# Nanobody variants against a Chitinophagaceae L,D-transpeptidase domain

A tryptophan in a long loop near the target's C-terminus was the landmark of this site, its ring lying against both CDR1 and CDR3 of the starting nanobody. The target was the catalytic domain of an L,D-transpeptidase from Chitinophagaceae. All structures and binding outcomes here were predicted by computer, and none was measured.

Target sequence: MKKLFFVPFICFITLTSFAPEHMPNGDEKKFPSLLPSVSDESPLVSKWVDSAYSQLKLDSLGLQKNVFFYACKGYQFMLSKNALHKPQLLTICDYSQPSNSKRLYVIDLKEGKVLYNTYVSHGKNSGAIYATSFSNKPESHKSSLGFMITGETYNGKNGYSLHFDGIEPGINDKVRSRDIVMHGSNYVNAQRADEGTSMGRSYGCPAISYNEHKIIIDAIKGGSCFFIYANDKWYASSSRVLNARFDWQLSASLDVTAVNN

Starting nanobody: QVQLQESGGGLVQAGGSLRLSCTTSGFTVEYAVMSWFRQAPGEEREFVGAILGPFGVTDYADSVKGRFTISRDNAKNTFYLQMNSLKTEDTAVYYCARLVLTYSGKLKAVWGQGTQVTVSS

Predicted complex (target, then binder):
Amino acid sequence: MKKLFFVPFICFITLTSFAPEHMPNGDEKKFPSLLPSVSDESPLVSKWVDSAYSQLKLDSLGLQKNVFFYACKGYQFMLSKNALHKPQLLTICDYSQPSNSKRLYVIDLKEGKVLYNTYVSHGKNSGAIYATSFSNKPESHKSSLGFMITGETYNGKNGYSLHFDGIEPGINDKVRSRDIVMHGSNYVNAQRADEGTSMGRSYGCPAISYNEHKIIIDAIKGGSCFFIYANDKWYASSSRVLNARFDWQLSASLDVTAVNN
Amino acid sequence: QVQLQESGGGLVQAGGSLRLSCTTSGFTVEYAVMSWFRQAPGEEREFVGAILGPFGVTDYADSVKGRFTISRDNAKNTFYLQMNSLKTEDTAVYYCARLVLTYSGKLKAVWGQGTQVTVSS
């Protein structure tokens, strides 16, 4: 209920105008973006994002350039904090796409390639074909959003599973206590995607196919960047990481006493 | 401990070349945002160029573009500035820096000690 006006019948409010003019019906879910686009950044940032997006061929894999740009911002933030034990990996779970598309991307930034592009579920109370409602609340059965660090693995009720730690206070900092983990599921597979069947069946966990879950978990476990995105107005306005900007021309304002980590 | 150490400075005649090195420890240079700055006597530090994380995207100040090249050797965790066609106005102390993105959108830097470059006519 962030902004106190998060009700299905209210107009969404932009950060600058408070006046988004439409109620989405039927077809989700083209909201006007509240976040800066890559085209609003300096030429260096645009050049960087365009080059990386093209090298990875992410347009042919269905990832929108601005979603990749948002992932890059959070990755660089986490890298700058020395938070990543596996800085070569970036995983993007793009809930702005329907659950029957390959909306999970495991990217190797060192080799410059996408290692895995596959299906991933969302929480059953976040929606059906599309995930449209999200929560940090315990027992909501909704997916969480934002930047996370992958942790350790364990074997639980859903088999081999991967813990996350959220790095955005108030947005996803309860992911670990909620036991939101990556695990396998029988309900996530290409046959169901081909049939148009929803994969919004978890209790908030990003679940993947049992055919792939072990190899993907083993690749990304132990301190890599994991980003869960959705076109969610509250997340867009609330994330300090996504609203940060790069500024390469402030040499006179640089902090020369920066603390060593 | 994060550490940055510049080397390779010295005296060079105008039109000459010099290669500065920045040996780093305590972080992985390949994924970081790394920059060169310089400071002439009585002047503020000025941006020379930067390299952004993986994929090696670079940017340069207009005053050095086409003459200076930034590179790195990830296996040696070392960051370089190749300076060609040097001019007397390139005389300065050169610093390598690791830039850090903050919530406020301002960059912060961890600086090396600097290395003197003197270009004589």

Residues are numbered sequentially along each chain, without an antibody scheme. Each candidate was built on and compared with the template, meaning the best design up to that point.

## p.Leu101Ile/p.Leu107Val

With p.Leu101Ile/p.Leu107Val in CDR3, predicted binding was far weaker than for the starting design. Leu101 had rested against the target's Phe246, and Leu107 against its Asp247 and Trp248. Both replacements were hydrophobic but branched closer to the backbone, which can restrict a loop's shape. The candidate could not be placed reliably on the target, so no new contacts explained the loss.

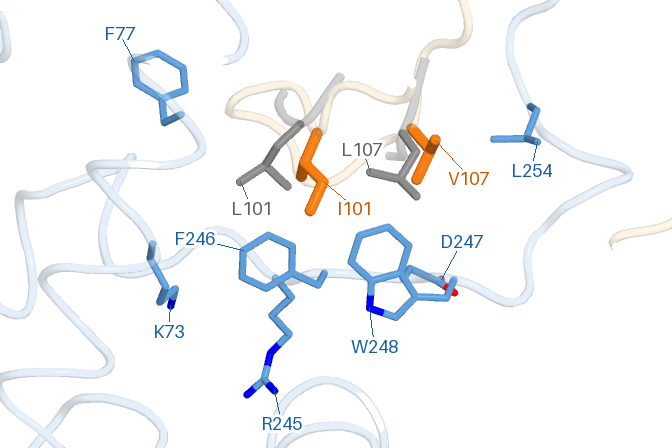
The p.Leu101Ile/p.Leu107Val candidate is laid onto the earlier pose, with old side chains gray, new ones orange and target residues, including Phe246 and Trp248, blue. Throughout, dashed lines are the polar contacts of just the one model drawn; the text goes by what most predictions agree on, which may be fewer bonds.

## p.Leu52Trp/p.Tyr103Arg

The p.Leu52Trp/p.Tyr103Arg candidate was predicted to bind much more weakly. In CDR2, Leu52 had sat among the target's Leu44, Trp48 and Trp248, while Tyr103 in CDR3 met its Phe77 and Arg240. Tryptophan may have crowded the first site, or arginine may have been repelled by Arg240. With paired mutations and no trustworthy model of the complex, neither could be singled out.

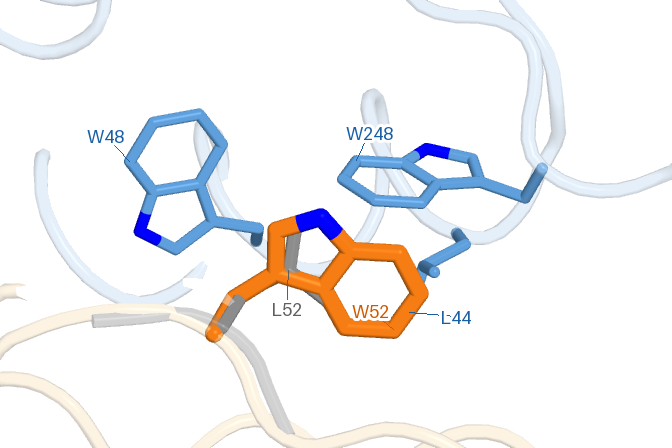
The p.Leu52Trp mutation is overlaid on the earlier pose beside target Leu44, Trp48 and Trp248.

## p.Tyr31Leu

In CDR1, p.Tyr31Leu left predicted binding about the same, and the template stood. Tyrosine had touched the target's Leu79, Pro87 and Gln88, and leucine kept the latter two. An aromatic ring therefore seemed dispensable here.

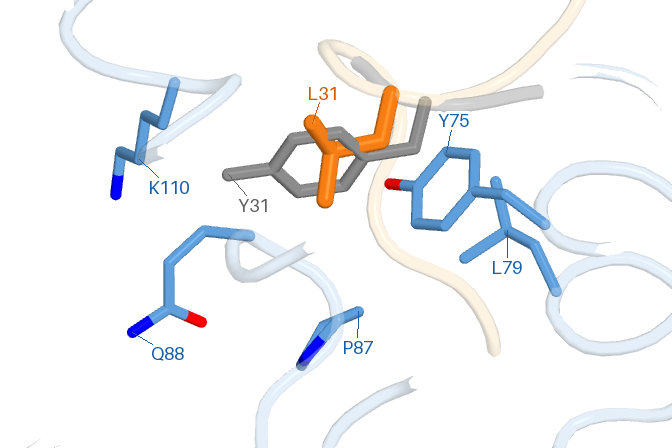
The p.Tyr31Leu mutation is shown with target Leu79, Pro87 and Gln88.

## p.Tyr31Phe

Removing only the hydroxyl, with p.Tyr31Phe, made no appreciable difference to predicted binding and was not retained. Phenylalanine kept the tyrosine's partners, reached the target's Lys110 and made a backbone hydrogen bond to its Gln76. Elsewhere, binder Phe47 met the target's Trp248 as Val33 and Leu107 left it, so gains and losses may have cancelled.

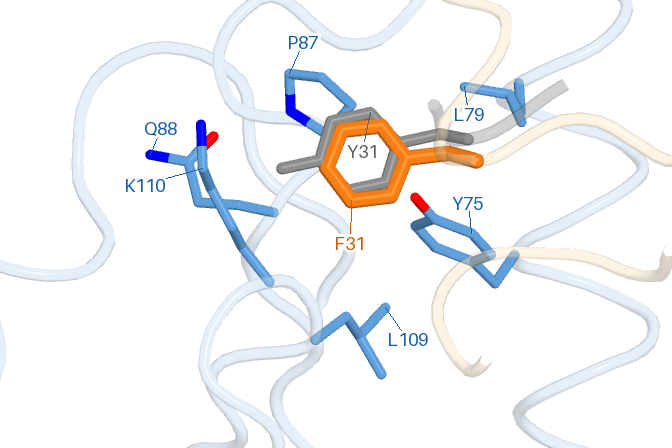
The p.Tyr31Phe mutation appears beside target Leu79, Pro87, Gln88 and Lys110.

## p.Phe55Leu

The CDR2 candidate p.Phe55Leu was predicted to bind more tightly and became the template. Phenylalanine had spanned the target's Ala52, Gln55, Leu109 and Gly112, whereas leucine settled against the helical residues Trp48 and Ala52. Binder Gly26, Phe47 and Leu52 also gained contacts with target Asn82, Gln249 and Gln76, respectively. The smaller hydrophobic side chain perhaps let the whole nanobody seat better.

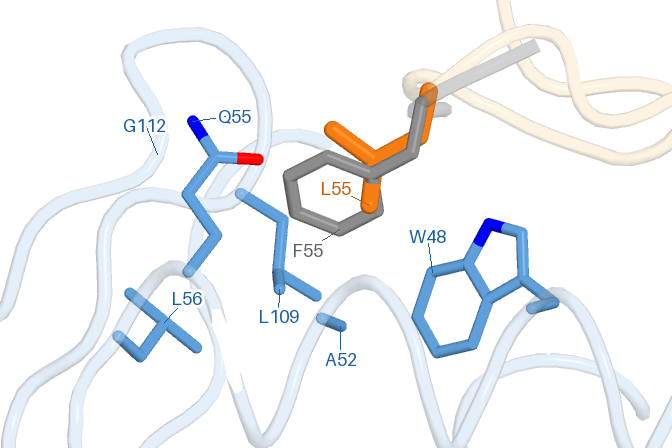
The p.Phe55Leu mutation is drawn with target Trp48, Ala52, Gln55 and Leu109.

## p.Asp59Gln

Predicted binding was weaker with p.Asp59Gln in CDR2, so aspartate stayed. It had touched the target's Leu44 and hydrogen-bonded to Gln249. Glutamine instead lay along target Pro43, Leu44 and Lys47 and bonded to the Leu44 backbone. These contacts apparently did not repay the loss of the Gln249 bond, or of a negative charge near Lys47.

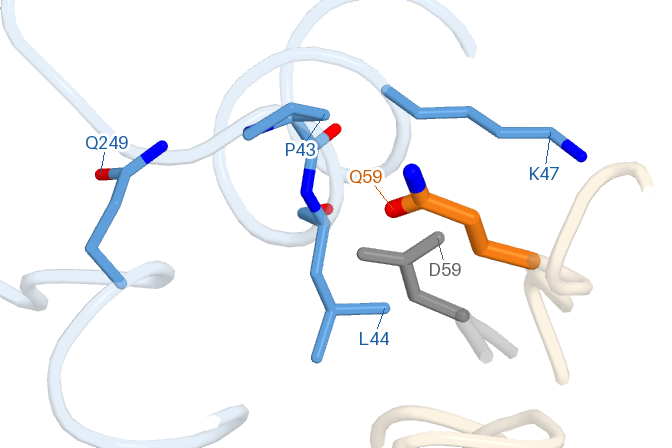
The p.Asp59Gln mutation is shown with target Pro43, Leu44, Lys47 and Gln249.

## p.Tyr31Val

The p.Tyr31Val candidate was predicted to bind far more weakly. Valine still touched the target's Leu79 and Pro87 but missed Gln88, which tyrosine, leucine and phenylalanine had all reached. Binder Leu55 also lost the target's Trp48. Position 31 thus seemed to need more length than a short, beta-branched side chain offered.

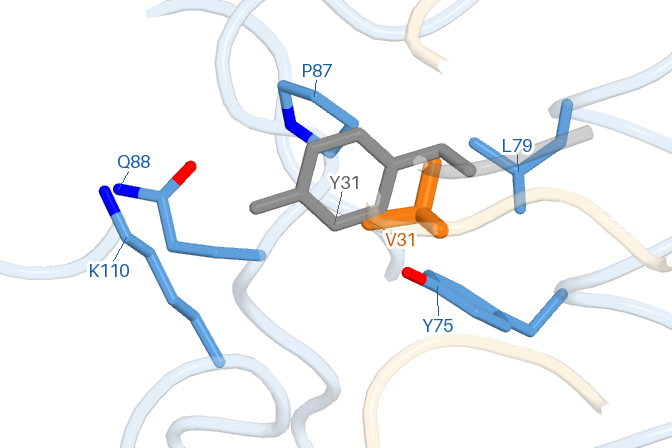
The p.Tyr31Val mutation appears with target Leu79, Pro87 and Gln88.

## p.Leu52Glu/p.Tyr103Leu

Combining p.Leu52Glu/p.Tyr103Leu made predicted binding much weaker. Glu52 hydrogen-bonded to the target's Gln76 and, through its backbone, to Trp48, but lost Leu44, and the nanobody shifted. Leu103 kept the tyrosine's target partners, Phe77, Arg240 and Val241. Placing a carboxylate on a hydrophobic patch was a plausible cost, although neither mutation was tested alone.

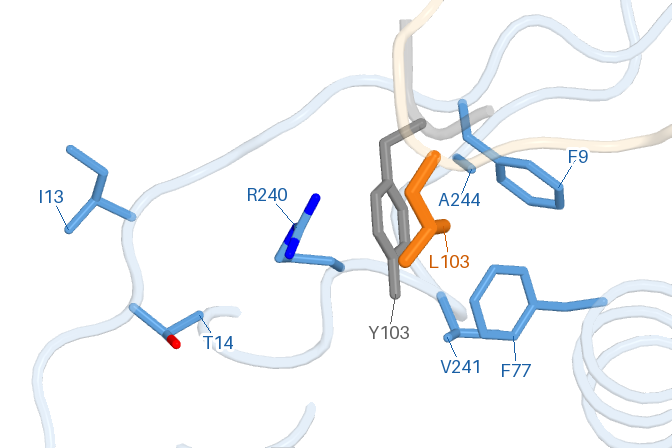
The p.Tyr103Leu mutation is drawn beside target Phe77, Arg240 and Val241.

## p.Phe27Pro/p.Tyr103His

For p.Phe27Pro/p.Tyr103His, predicted binding was far weaker. In CDR1, Phe27 had only grazed the target's Asn82, while proline met Leu79, Ser80 and Asn82 in an altered binding orientation. His103 gave up target Phe77 and Val241 and scarcely reached Arg240. Either that lost packing or proline's constraint on the CDR1 backbone could have been responsible.

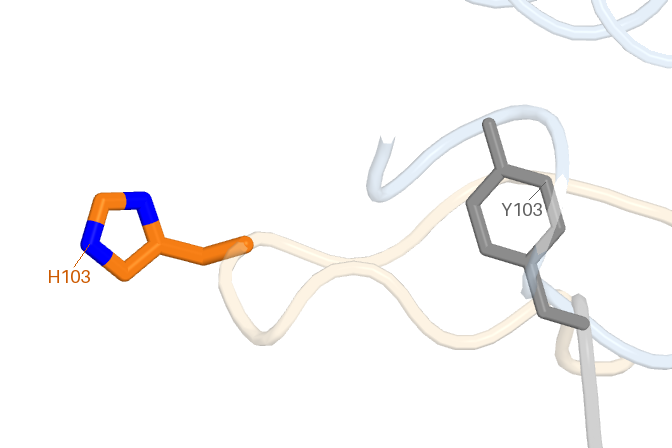
The p.Tyr103His mutation is shown with the old binder laid onto the new pose and no target residue near enough to draw.

## p.Asp59Trp

With p.Asp59Trp, the nanobody was predicted to bind much more weakly. Tryptophan covered the target's Pro43, Leu44 and Lys47 without replacing the hydrogen bond to Gln249, and the salt bridge from binder Glu30 to target Lys110 disappeared. Together with the glutamine result, this suggested that a small acidic residue suited position 59 better than a larger neutral one.

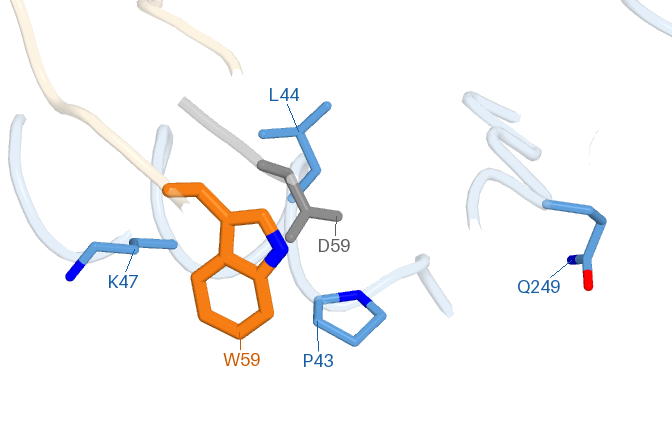
The p.Asp59Trp mutation appears with target Pro43, Leu44, Lys47 and Gln249.

## p.Pro54Glu

Much weaker predicted binding followed p.Pro54Glu in CDR2. Proline had nestled against the target's Trp48, Tyr75 and Leu109. Glutamate hydrogen-bonded to Tyr75 and reached Lys110, but both it and neighbouring binder Leu55 lost Trp48. Proline's compact, rigid ring probably fitted this hydrophobic surface and held the loop in shape.

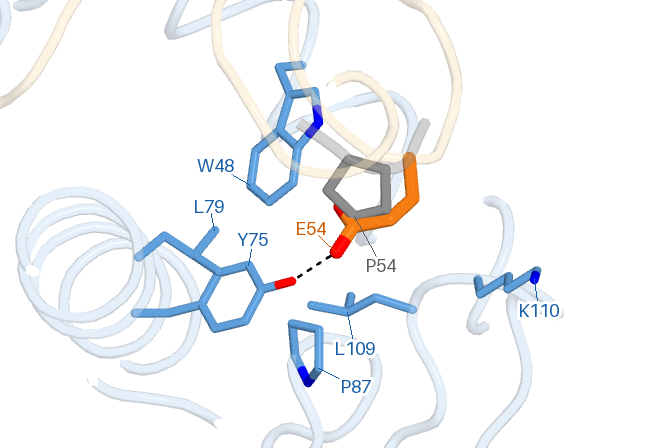
The p.Pro54Glu mutation is shown among target Trp48, Tyr75, Leu109 and Lys110.

## p.Gly105Leu

Predicted binding was stronger with p.Gly105Leu in CDR3, which joined p.Phe55Leu in the template. Glycine had merely brushed the target's Arg245, Phe246 and Asp247. Leucine extended onto Phe77, Arg240, Val241 and Ala244, a largely nonpolar patch of the target. Covering it presumably outweighed the losses elsewhere, including the bond from binder Gly26 to target Asn82.

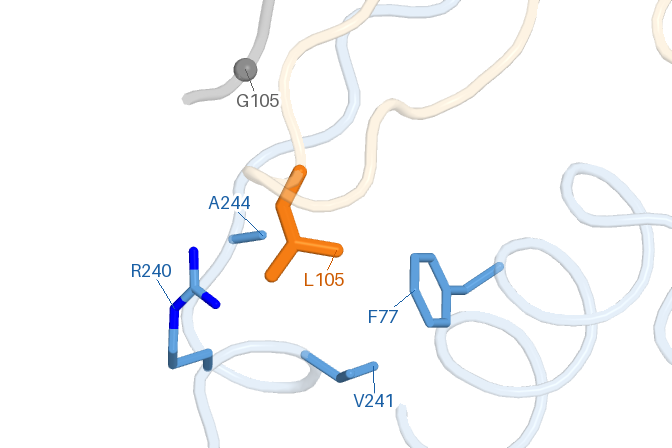
The p.Gly105Leu mutation is drawn with target Phe77, Arg240, Val241 and Ala244, the old binder laid onto the new pose.

## p.Leu52Gly

The p.Leu52Gly candidate was predicted to bind far more weakly. Leucine had bridged the target's Leu44 and Trp48, and without it no dependable arrangement of the complex emerged. Glycine removed that hydrophobic cover and may also have loosened CDR2. Unlike the earlier pairs, this mutation isolated the importance of Leu52.

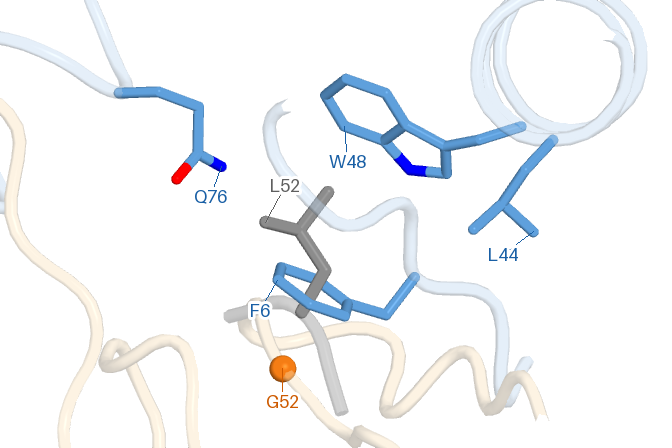
The p.Leu52Gly mutation appears beside target Leu44, Trp48 and Gln76.

## p.Glu30Gln

In CDR1, p.Glu30Gln made predicted binding much weaker. Glutamine still touched the target's Lys110 but could not form the glutamate's salt bridge with it. Since the two side chains are nearly the same size, charge was the likely cause.

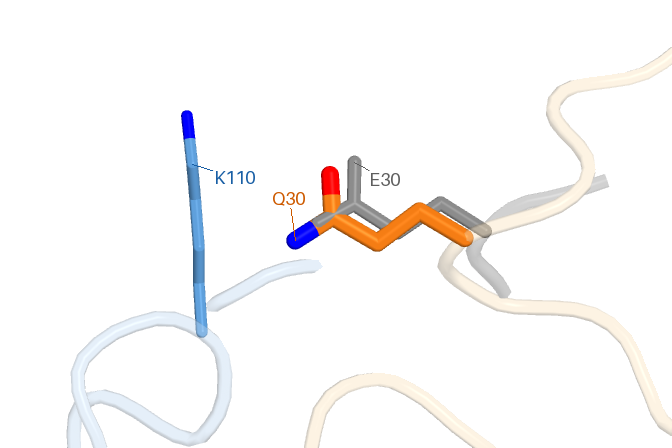
The p.Glu30Gln mutation is shown with target Lys110.

## p.Leu101Ile/p.Leu107Val with Leu55 and Leu105

On the current template, p.Leu101Ile/p.Leu107Val was predicted to bind more tightly, and both mutations were carried forward. Ile101 kept the target's Phe77, Phe246 and Trp248, added Gln76, and moved its backbone hydrogen bond from Lys81 to Ser80. Val107 kept target Trp248 and exchanged Leu254 for Phe246, Asp247 and Leu250. The branched side chains seemed to fit this aromatic cluster more closely, though neither could be credited alone.

The same pair had fared far worse in the starting design. Nearby Leu105 may since have positioned CDR3 to accept it, but Leu55 had also arrived in between.

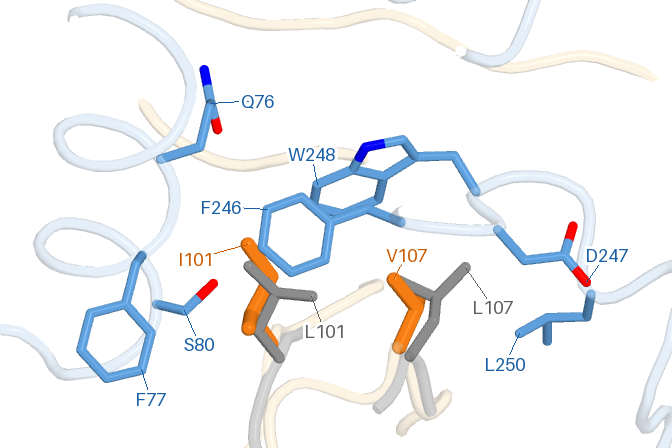
The p.Leu101Ile/p.Leu107Val mutations are drawn with target Phe77, Ser80, Phe246, Trp248 and Leu250.

## p.Val100Gln

Predicted binding was essentially unchanged by p.Val100Gln in CDR3, and valine stayed. It had lain at the fringe of the target's Ser80 and Trp248, while glutamine made fuller contact with Ser80. This side chain appeared to contribute little in either form.

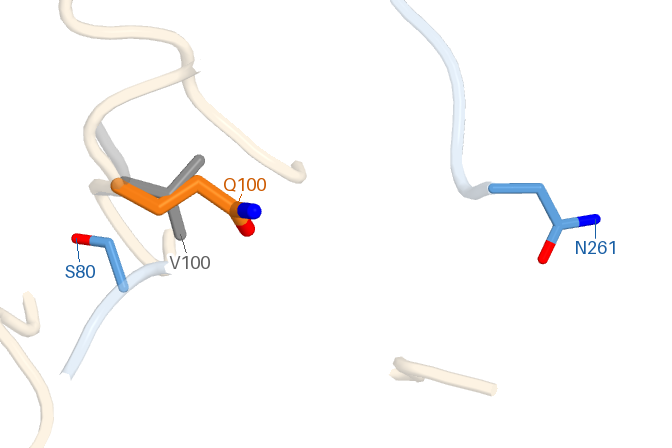
The p.Val100Gln mutation appears with target Ser80 and Asn261.

## The resulting design and the target's preferences

The best design carried p.Phe55Leu/p.Leu101Ile/p.Gly105Leu/p.Leu107Val. It was predicted to bind far more tightly than the starting nanobody, and its interface was modelled with confidence.

Final nanobody: QVQLQESGGGLVQAGGSLRLSCTTSGFTVEYAVMSWFRQAPGEEREFVGAILGPLGVTDYADSVKGRFTISRDNAKNTFYLQMNSLKTEDTAVYYCARLVITYSLKVKAVWGQGTQVTVSS

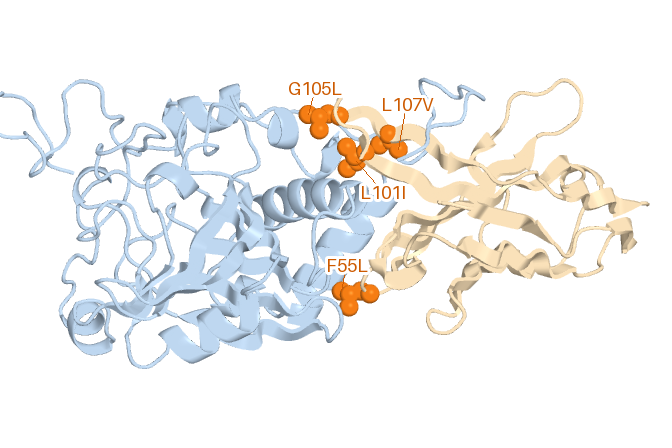
The whole final complex is shown with the target pale blue, the binder pale orange and the side chains that differ from the start as orange spheres.

The predictions favored hydrophobic cover on two parts of the target. Around its Phe77, Phe246 and Trp248, CDR3 did best with aliphatic side chains: Leu105 in place of glycine, and the Ile101/Val107 pair once Leu55 and Leu105 were present. Across the target's Leu44, Trp48, Ala52 and Leu109, CDR2 did best with the moderately sized Leu52, Pro54 and Leu55.

Beside these patches, the predictions favored acidic binder residues, with Glu30 and Asp59 forming salt bridges to target Lys110 and Lys47, respectively, in the final model. Binder position 31 accepted tyrosine, phenylalanine or leucine, and position 100 tolerated glutamine. Tyr103 remained the safer choice, although it was only replaced in paired mutations. The changes to avoid were neutralizing either acid, shortening position 31 to valine, stripping the side chain from position 52 and putting a charge into the hydrophobic face of CDR2.